# A nanobody against a Bacillales DUF4242 protein

The surface this nanobody covers takes in the target's N-terminal stretch, two helical segments, the loops that follow them and the C-terminal tail. The target is a DUF4242 domain-containing protein from Bacillales, possibly just one domain of it. The binder's CDR3 loop makes most of the contacts, with CDR2 at one edge.

Target sequence: LTHGYFIVEANDEAEAKQFLTEADISIQLVKEVRLVGKDLDEVKNGDAHVDYLVTWNIPEGITMDQYLARKKKNSVHYEEVPEVEFKRTDVCEDMSKCICLYNAPDEEAVRRARKAVDTPIDGIEKL

Starting nanobody: QVQLVETGGGLVQAGGSLRLSCAASGRRFHLAPMAWFRQAPGTEREFVALIDRFGRTVYADSVKGRFVISRDNDKNMAYLQMNSLKSEDTAIYYCGALVFDFSPYGESEDVYNYWGQGTQVTVSS

Predicted structure:
Amino acid sequence: LTHGYFIVEANDEAEAKQFLTEADISIQLVKEVRLVGKDLDEVKNGDAHVDYLVTWNIPEGITMDQYLARKKKNSVHYEEVPEVEFKRTDVCEDMSKCICLYNAPDEEAVRRARKAVDTPIDGIEKL
Amino acid sequence: QVQLVETGGGLVQAGGSLRLSCAASGRRFHLAPMAWFRQAPGTEREFVALIDRFGRTVYADSVKGRFVISRDNDKNMAYLQMNSLKSEDTAIYYCGALVFDFSPYGESEDVYNYWGQGTQVTVSS
């Protein structure tokens, strides 16, 4: 892993870039995201410790409504892999990709959870 | 911008104790997750311990039960109390911080966006 993953609250992209630059971060990519599974207050006040970050590049033609419906339908299957805790999803508003966050004992457990919820992996990183 | 400075390193006999300090300056330090990492020659930087703004801690298995991380937000300090030191604890110890309050953090060095210069700890037999 040679790049960080940072979340900031900002009024627009220019303000977000300003916050990142002021924190001495070299910007590679900035995207507006929607939080799925937790609201912003839960994220701000909760335990932000995360073992694994999974990326999926979302295929063309999938709408946000279709994405959310599929996620709701499949998420029950996380119960099949009880050693994995799904933390939340940050999905890009432009539907280009999503980031899913997990606590788990190892990478193979995360891969089992992704199979159980029928969701591909384009990247998996240990945080 | 945040500046981190480690102190407290030195030479110590195996079985001994040492306390490292990390002094922070800059905005919003009292909210940042803080971590200690270490690096021995010829190795990658290794996670040691972290503490979040709420006081929750995580330790590497190799130091659990021997090291204690703590923080003093009034003094903008983080500490690493190292007990029962072993020769394998010899390394440069680095203090790291993540200045975004709700960004996910973990044990990878890539999580932390500010670092100190490091302090040498040498454990002799």

Residues are numbered sequentially along each chain, without an antibody numbering scheme. All structures, and all verdicts on whether a swap helps, harms or spares binding, come from computation rather than measurement. Swaps are always in the binder, and each mutant is compared with its parent, the best design up to that point.

## The CDR3 core and the CDR2 edge

The first mutant, Phe102→Tyr/Asn113→Leu, is predicted to be severely damaging. In the parent, Phe102 lies against target Ile7, Val8, Glu9, Val43 and Lys44, while Asn113 touches target Phe6 and Ile25 and hydrogen-bonds to the backbone of Ala23. Leucine cannot make that side-chain bond, but the model places the mutant too uncertainly to blame either swap.

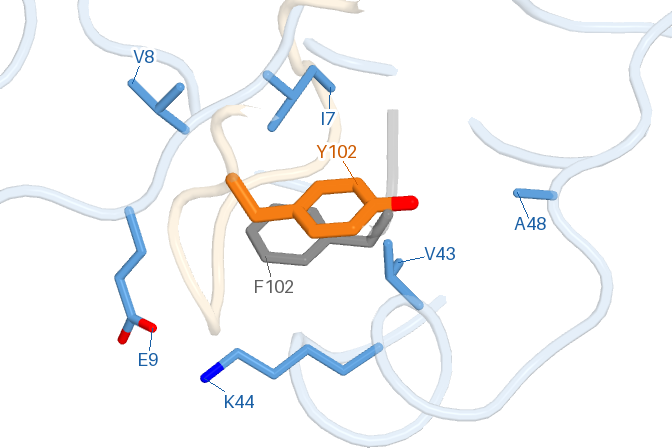
Phe102→Tyr overlaid on the parent's pose, with the old side chain gray, the new one orange, and target residues including Ile7, Val43 and Lys44 blue. Only one of the repeated predictions is pictured each time, with dashes for its possible hydrogen bonds; the text goes by what most predictions agree on, which may be fewer bonds.

Phe100→Trp/Pro104→Val is also far less likely to bind, by the model, and has no reliable pose. Phe100 normally occupies a hydrophobic patch of target Phe6, Val8, Leu20, Ala23 and Ile25, and Pro104 meets target Tyr5, Ile7, Val50, Leu101 and Leu127. Tryptophan may be too bulky, or the loop may need proline's rigidity.

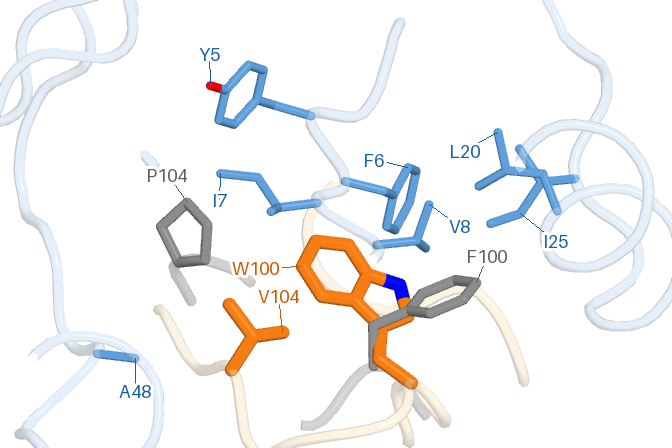
Phe100→Trp/Pro104→Val overlaid on the parent's pose, near target Tyr5, Phe6, Ile7, Val8, Leu20 and Ile25.

In CDR2, Phe54→Tyr is predicted to be strongly deleterious. Phe54 rests on target Asn45, and adding just a hydroxyl leaves no dependable complex. That contact does not explain so large an effect.

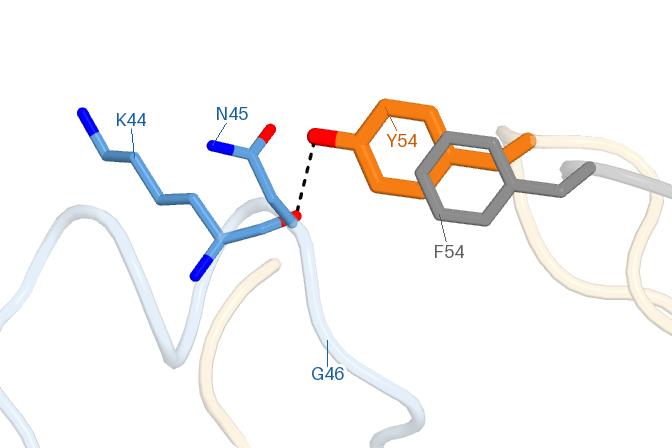
Phe54→Tyr beside target Lys44, Asn45 and Gly46.

Phe102→Tyr alone is predicted to be very damaging, so it is enough to account for the first mutant's result. With no trustworthy pose, we can only infer that a hydroxyl fits poorly near target Ile7 and Val43.

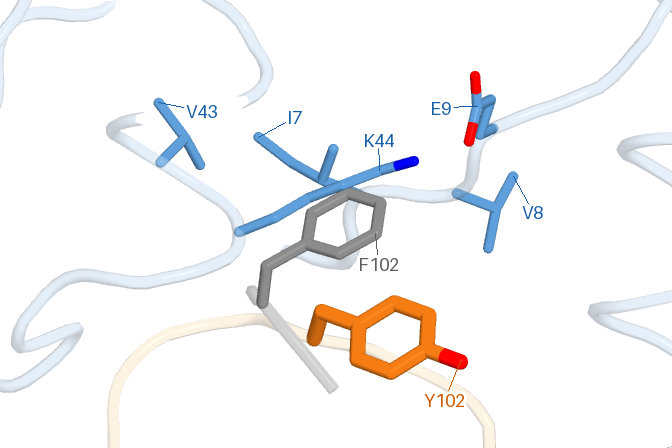
Phe102→Tyr overlaid on the parent's pose, among target Ile7, Val8, Glu9, Val43 and Lys44.

## CDR3 along the target's loops and termini

The model makes Phe102→Tyr/Tyr105→Leu much less likely to bind. The parent's Tyr105 forms backbone-to-backbone hydrogen bonds with target Ala48 and Val50 and leans on Ala48 and His49. The mutant cannot be placed reliably, but Tyr102 does that by itself, so we learn little about Leu105.

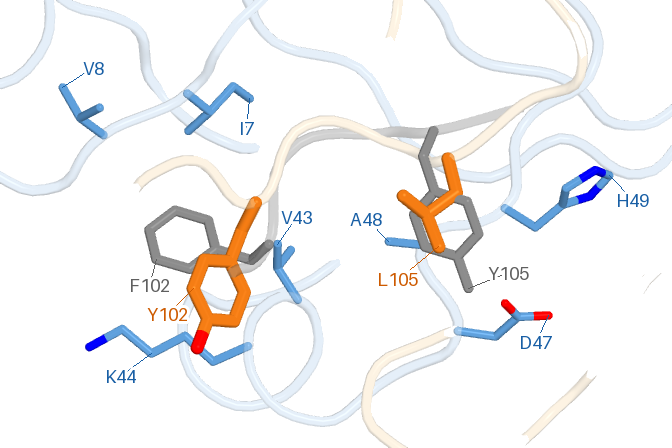
Phe102→Tyr/Tyr105→Leu overlaid on the parent's pose, near target Ile7, Val43, Lys44, Ala48 and His49.

Tyr105→His is predicted to be highly deleterious, again without a settled pose. Histidine could in principle keep the backbone bonds, so its smaller, polar ring may be a poor partner for target Ala48.

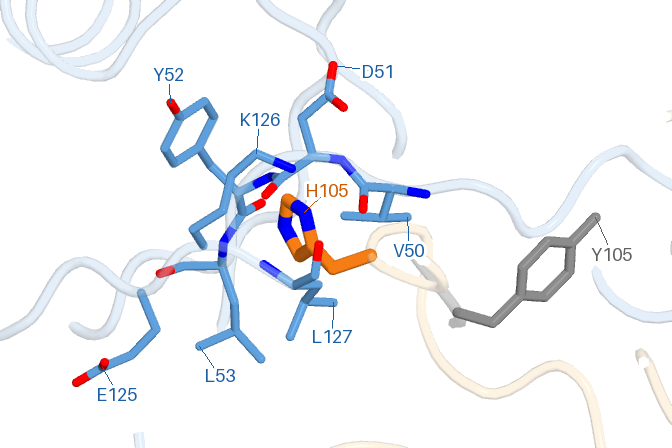
Tyr105→His overlaid on the parent's pose, with target Val50, Asp51, Lys126 and Leu127.

Asp110→His/Val111→Thr is predicted to be neutral and is not kept. Asp110 touches target Leu1, whereas histidine only grazes target His3, Gly4, Phe6 and Leu127. Threonine, similar in shape to valine, preserves the contact with target Leu127, and binder Ser108 gains a hydrogen bond to the backbone of target Lys126. This edge seems permissive.

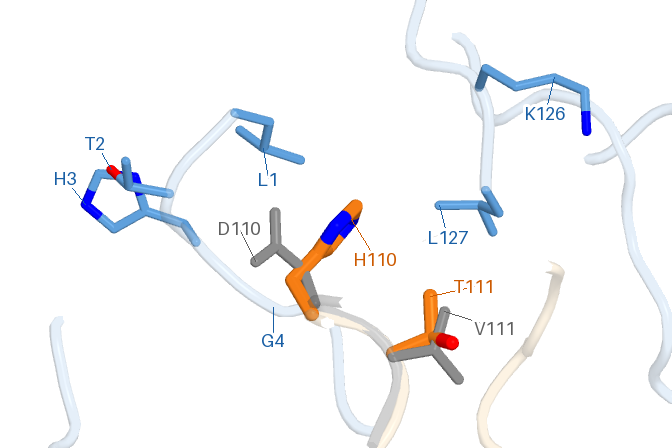
Asp110→His/Val111→Thr near target Leu1, His3, Gly4 and Leu127.

## CDR3 against the helices and neighboring loops

For Phe102→Met, the prediction is a large loss of binding. No convincing pose remains, perhaps because, in this parent, a flexible chain cannot hold the loop against target Ile7, Val8 and Val43 as the ring does.

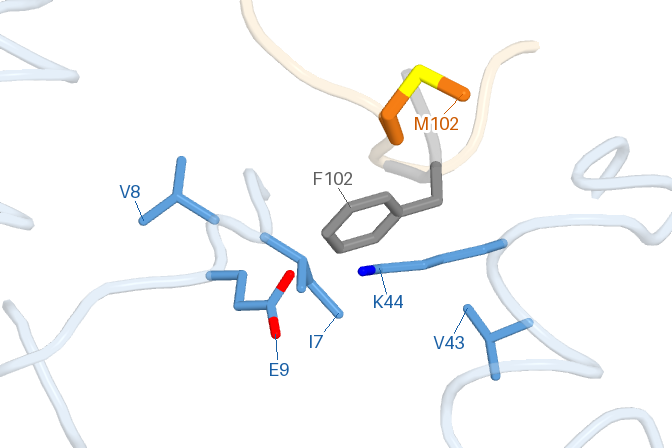
Phe102→Met overlaid on the parent's pose, among target Ile7, Val8, Glu9, Val43 and Lys44.

Asn113→Gly is predicted to be deleterious, though less drastically. Glycine gives up the hydrogen bond to target Ala23 and the packing on Phe6 and Ile25. Binder Leu98, Phe100 and Pro104 also lose touch with target Phe6, Ala23 and Ile7, respectively. New contacts from Phe100 to target Phe19 and from Asp110 to target Thr2 do not compensate, suggesting that Asn113 helps seat the whole loop.

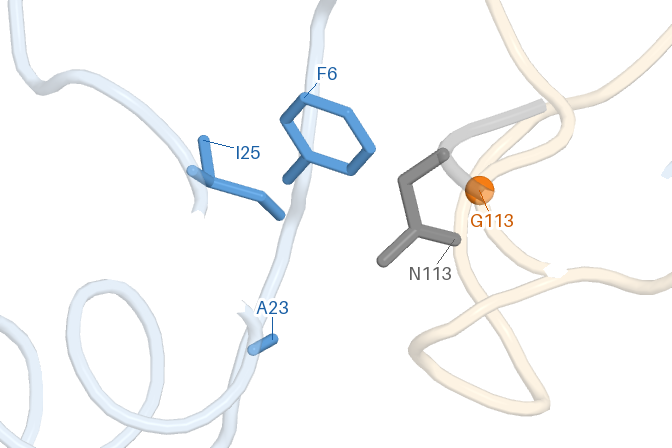
Asn113→Gly beside target Phe6, Ala23 and Ile25.

Tyr105→Asp/Asp110→Asn is far less likely to bind, by the model, which finds no firm placement. A carboxylate replacing the ring on target Ala48 and His49 might be repelled by target Asp47, although the swap at 110 could also contribute.

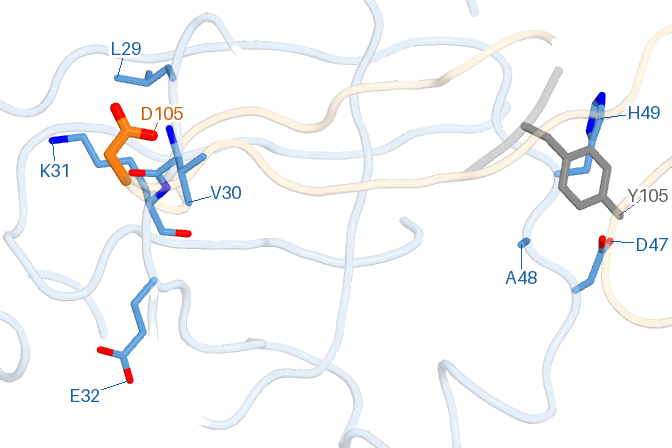
Tyr105→Asp overlaid on the parent's pose, with target Asp47, Ala48 and His49.

Val99→Phe is predicted to do heavy damage. Valine only brushes target Ala23, so its contacts do not explain why the pose becomes uncertain. The larger ring may disturb CDR3 itself.

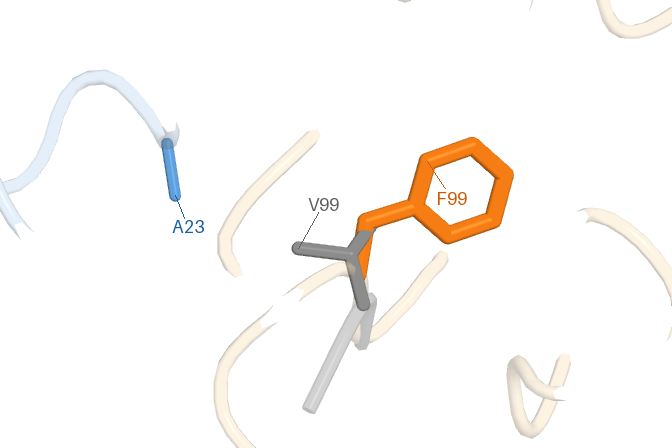
Val99→Phe overlaid on the parent's pose, near target Ala23.

## CDR3 beside the His49 loop and the tail

Tyr105→Leu/Asp110→Ser is predicted to be strongly beneficial and becomes the parent. Leu105 keeps the backbone bonds to target Ala48 and Val50 and the packing on Ala48, but leaves His49. Ser110 trades target Leu1 for glancing contacts with His3, Gly4, Phe6 and Glu125.

Elsewhere, binder Arg56 gains a hydrogen bond to the backbone of target Gly46, while Arg53 loses its bond to target Lys44. Phe102 and Pro104 let go of target Val8 and Ile7, respectively. The loop may settle better with a compact hydrophobe and one less negative charge, but neither swap can be credited alone.

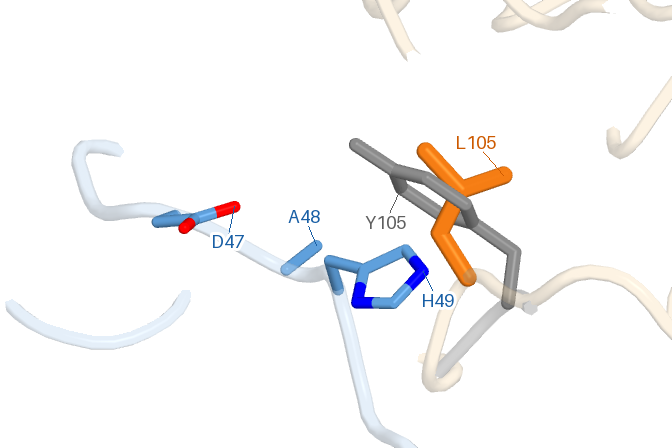
Tyr105→Leu beside target Asp47, Ala48 and His49.

Glu107→Asp is predicted to be severely deleterious. Glu107 hydrogen-bonds to target His49 and pairs its backbone with target Leu127, despite the like charge of target Asp51 nearby. Aspartate only skims Lys126 and Leu127, and binder Asn113 loses its bond to target Ala23. The charge is unchanged, so reach probably matters: aspartate is one methylene shorter.

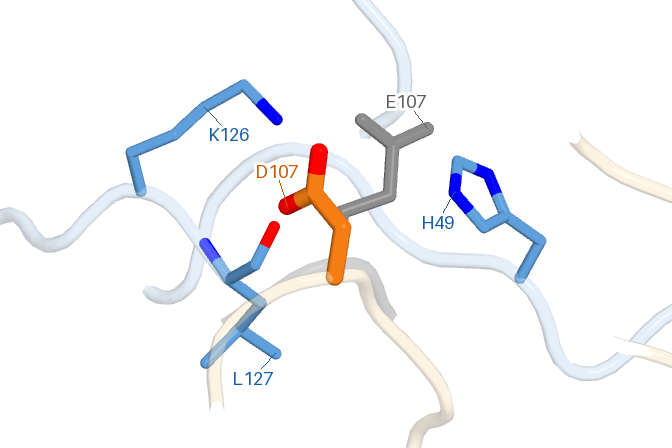
Glu107→Asp near target His49, Lys126 and Leu127.

## The hydrophobic sites under CDR3 and the CDR2 flank

On this parent, Phe102→Met is predicted to be tolerated, with no gain, and is not kept. Phe102 now contacts target Ile7, Glu9, Leu40, Val43 and Lys44, and its backbone hydrogen-bonds to target Arg88. Methionine retains most of this, exchanging Glu9 for Leu35, while binder Asp101 comes to rest on target Lys44. The same swap was very damaging in the earlier prediction, so its effect depends on the surrounding loop.

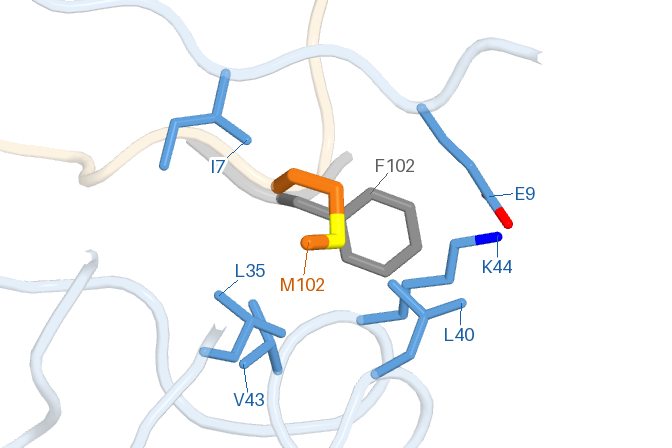
Phe102→Met among target Ile7, Glu9, Leu35, Leu40, Val43 and Lys44.

Leu50→Pro/Phe100→Leu is much less likely to bind, by the model, and yields no credible pose. Binder Leu50 scarcely reaches target His49, but proline could distort the strand leading into CDR2. Leucine might also underfill Phe100's patch around target Phe6, Val8 and Leu20.

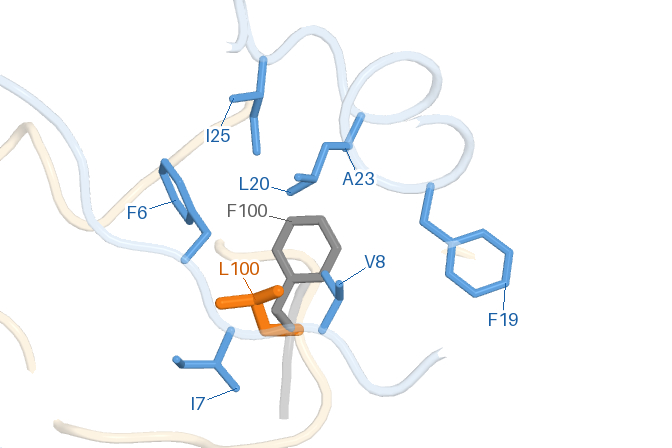
Phe100→Leu overlaid on the parent's pose, among target Phe6, Val8, Leu20, Ala23 and Ile25.

Phe102→Leu is predicted to be advantageous and becomes the parent. Leucine keeps the ring's packing partners and the backbone bond to target Arg88, and binder Asp101 again meets target Lys44. Methionine gained that contact without benefit, so leucine's compact, branched shape may be what suits the site.

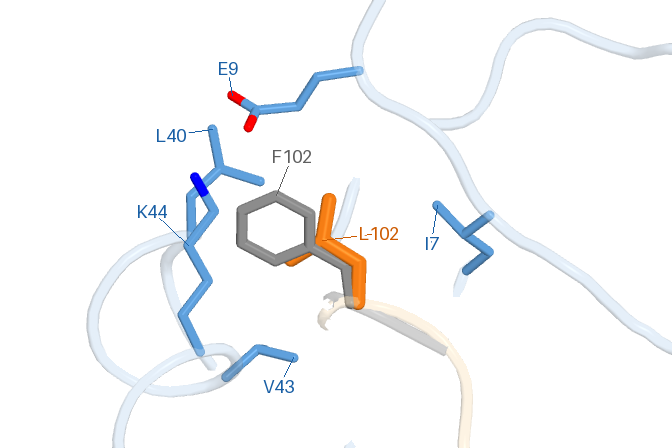
Phe102→Leu among target Ile7, Glu9, Leu40, Val43 and Lys44.

Arg56→Gly/Pro104→Val is predicted to be very damaging. Glycine loses arginine's bond to target Gly46 and its packing on Asp47. Valine keeps target Val50 but loses Tyr5, Leu101 and Leu127. Binder Asp101, Leu102 and Glu107 also lose their links to target Lys44, Arg88 and His49, respectively. This suggests a wider loosening that either swap could cause.

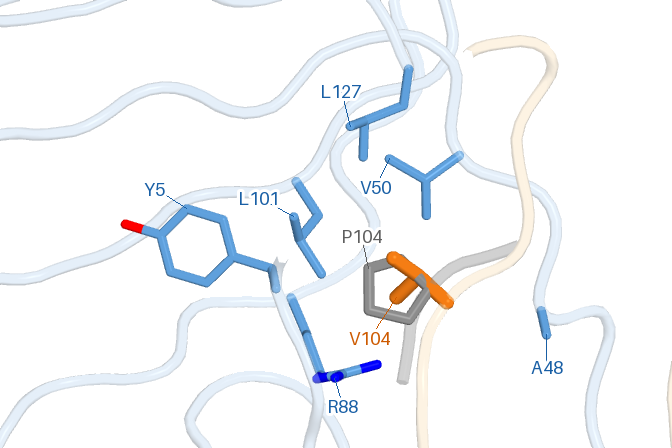
Pro104→Val near target Tyr5, Val50, Leu101 and Leu127.

## The whole interface

The best design carries Phe102→Leu/Tyr105→Leu/Asp110→Ser. It is predicted to be far more likely to bind than the starting nanobody, and its interface is modelled with confidence.

Final nanobody: QVQLVETGGGLVQAGGSLRLSCAASGRRFHLAPMAWFRQAPGTEREFVALIDRFGRTVYADSVKGRFVISRDNDKNMAYLQMNSLKSEDTAIYYCGALVFDLSPLGESESVYNYWGQGTQVTVSS

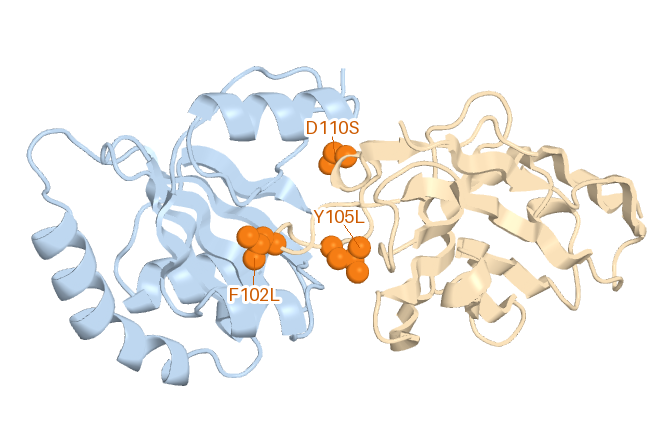
The final complex, with the target pale blue, the binder pale orange and the changed side chains as orange spheres.

The predictions favor a CDR3 with a hydrophobic core: Phe100 on the patch around target Phe6 and Leu20, leucine at 102 between target Ile7 and the Leu40–Lys44 helix, and Pro104 against target Tyr5, Val50 and Leu127. Leucine at 105, with its backbone paired to target Ala48 and Val50, is favored together with serine at 110.

Around that core, the model favors a glutamate at 107 long enough to reach target His49, Asn113 bonded to target Ala23, and Phe54 and Arg56 along target Asn45 to Asp47. Positions 110 and 111 appear more forgiving. The support for Phe100, Pro104 and Arg56 comes only from their contacts and from paired swaps.

The predictions argue against tyrosine at 54 or 102, phenylalanine at 99, histidine and possibly aspartate at 105, and shorter side chains at 107 or 113. As methionine at 102 shows, any such verdict may change with the parent.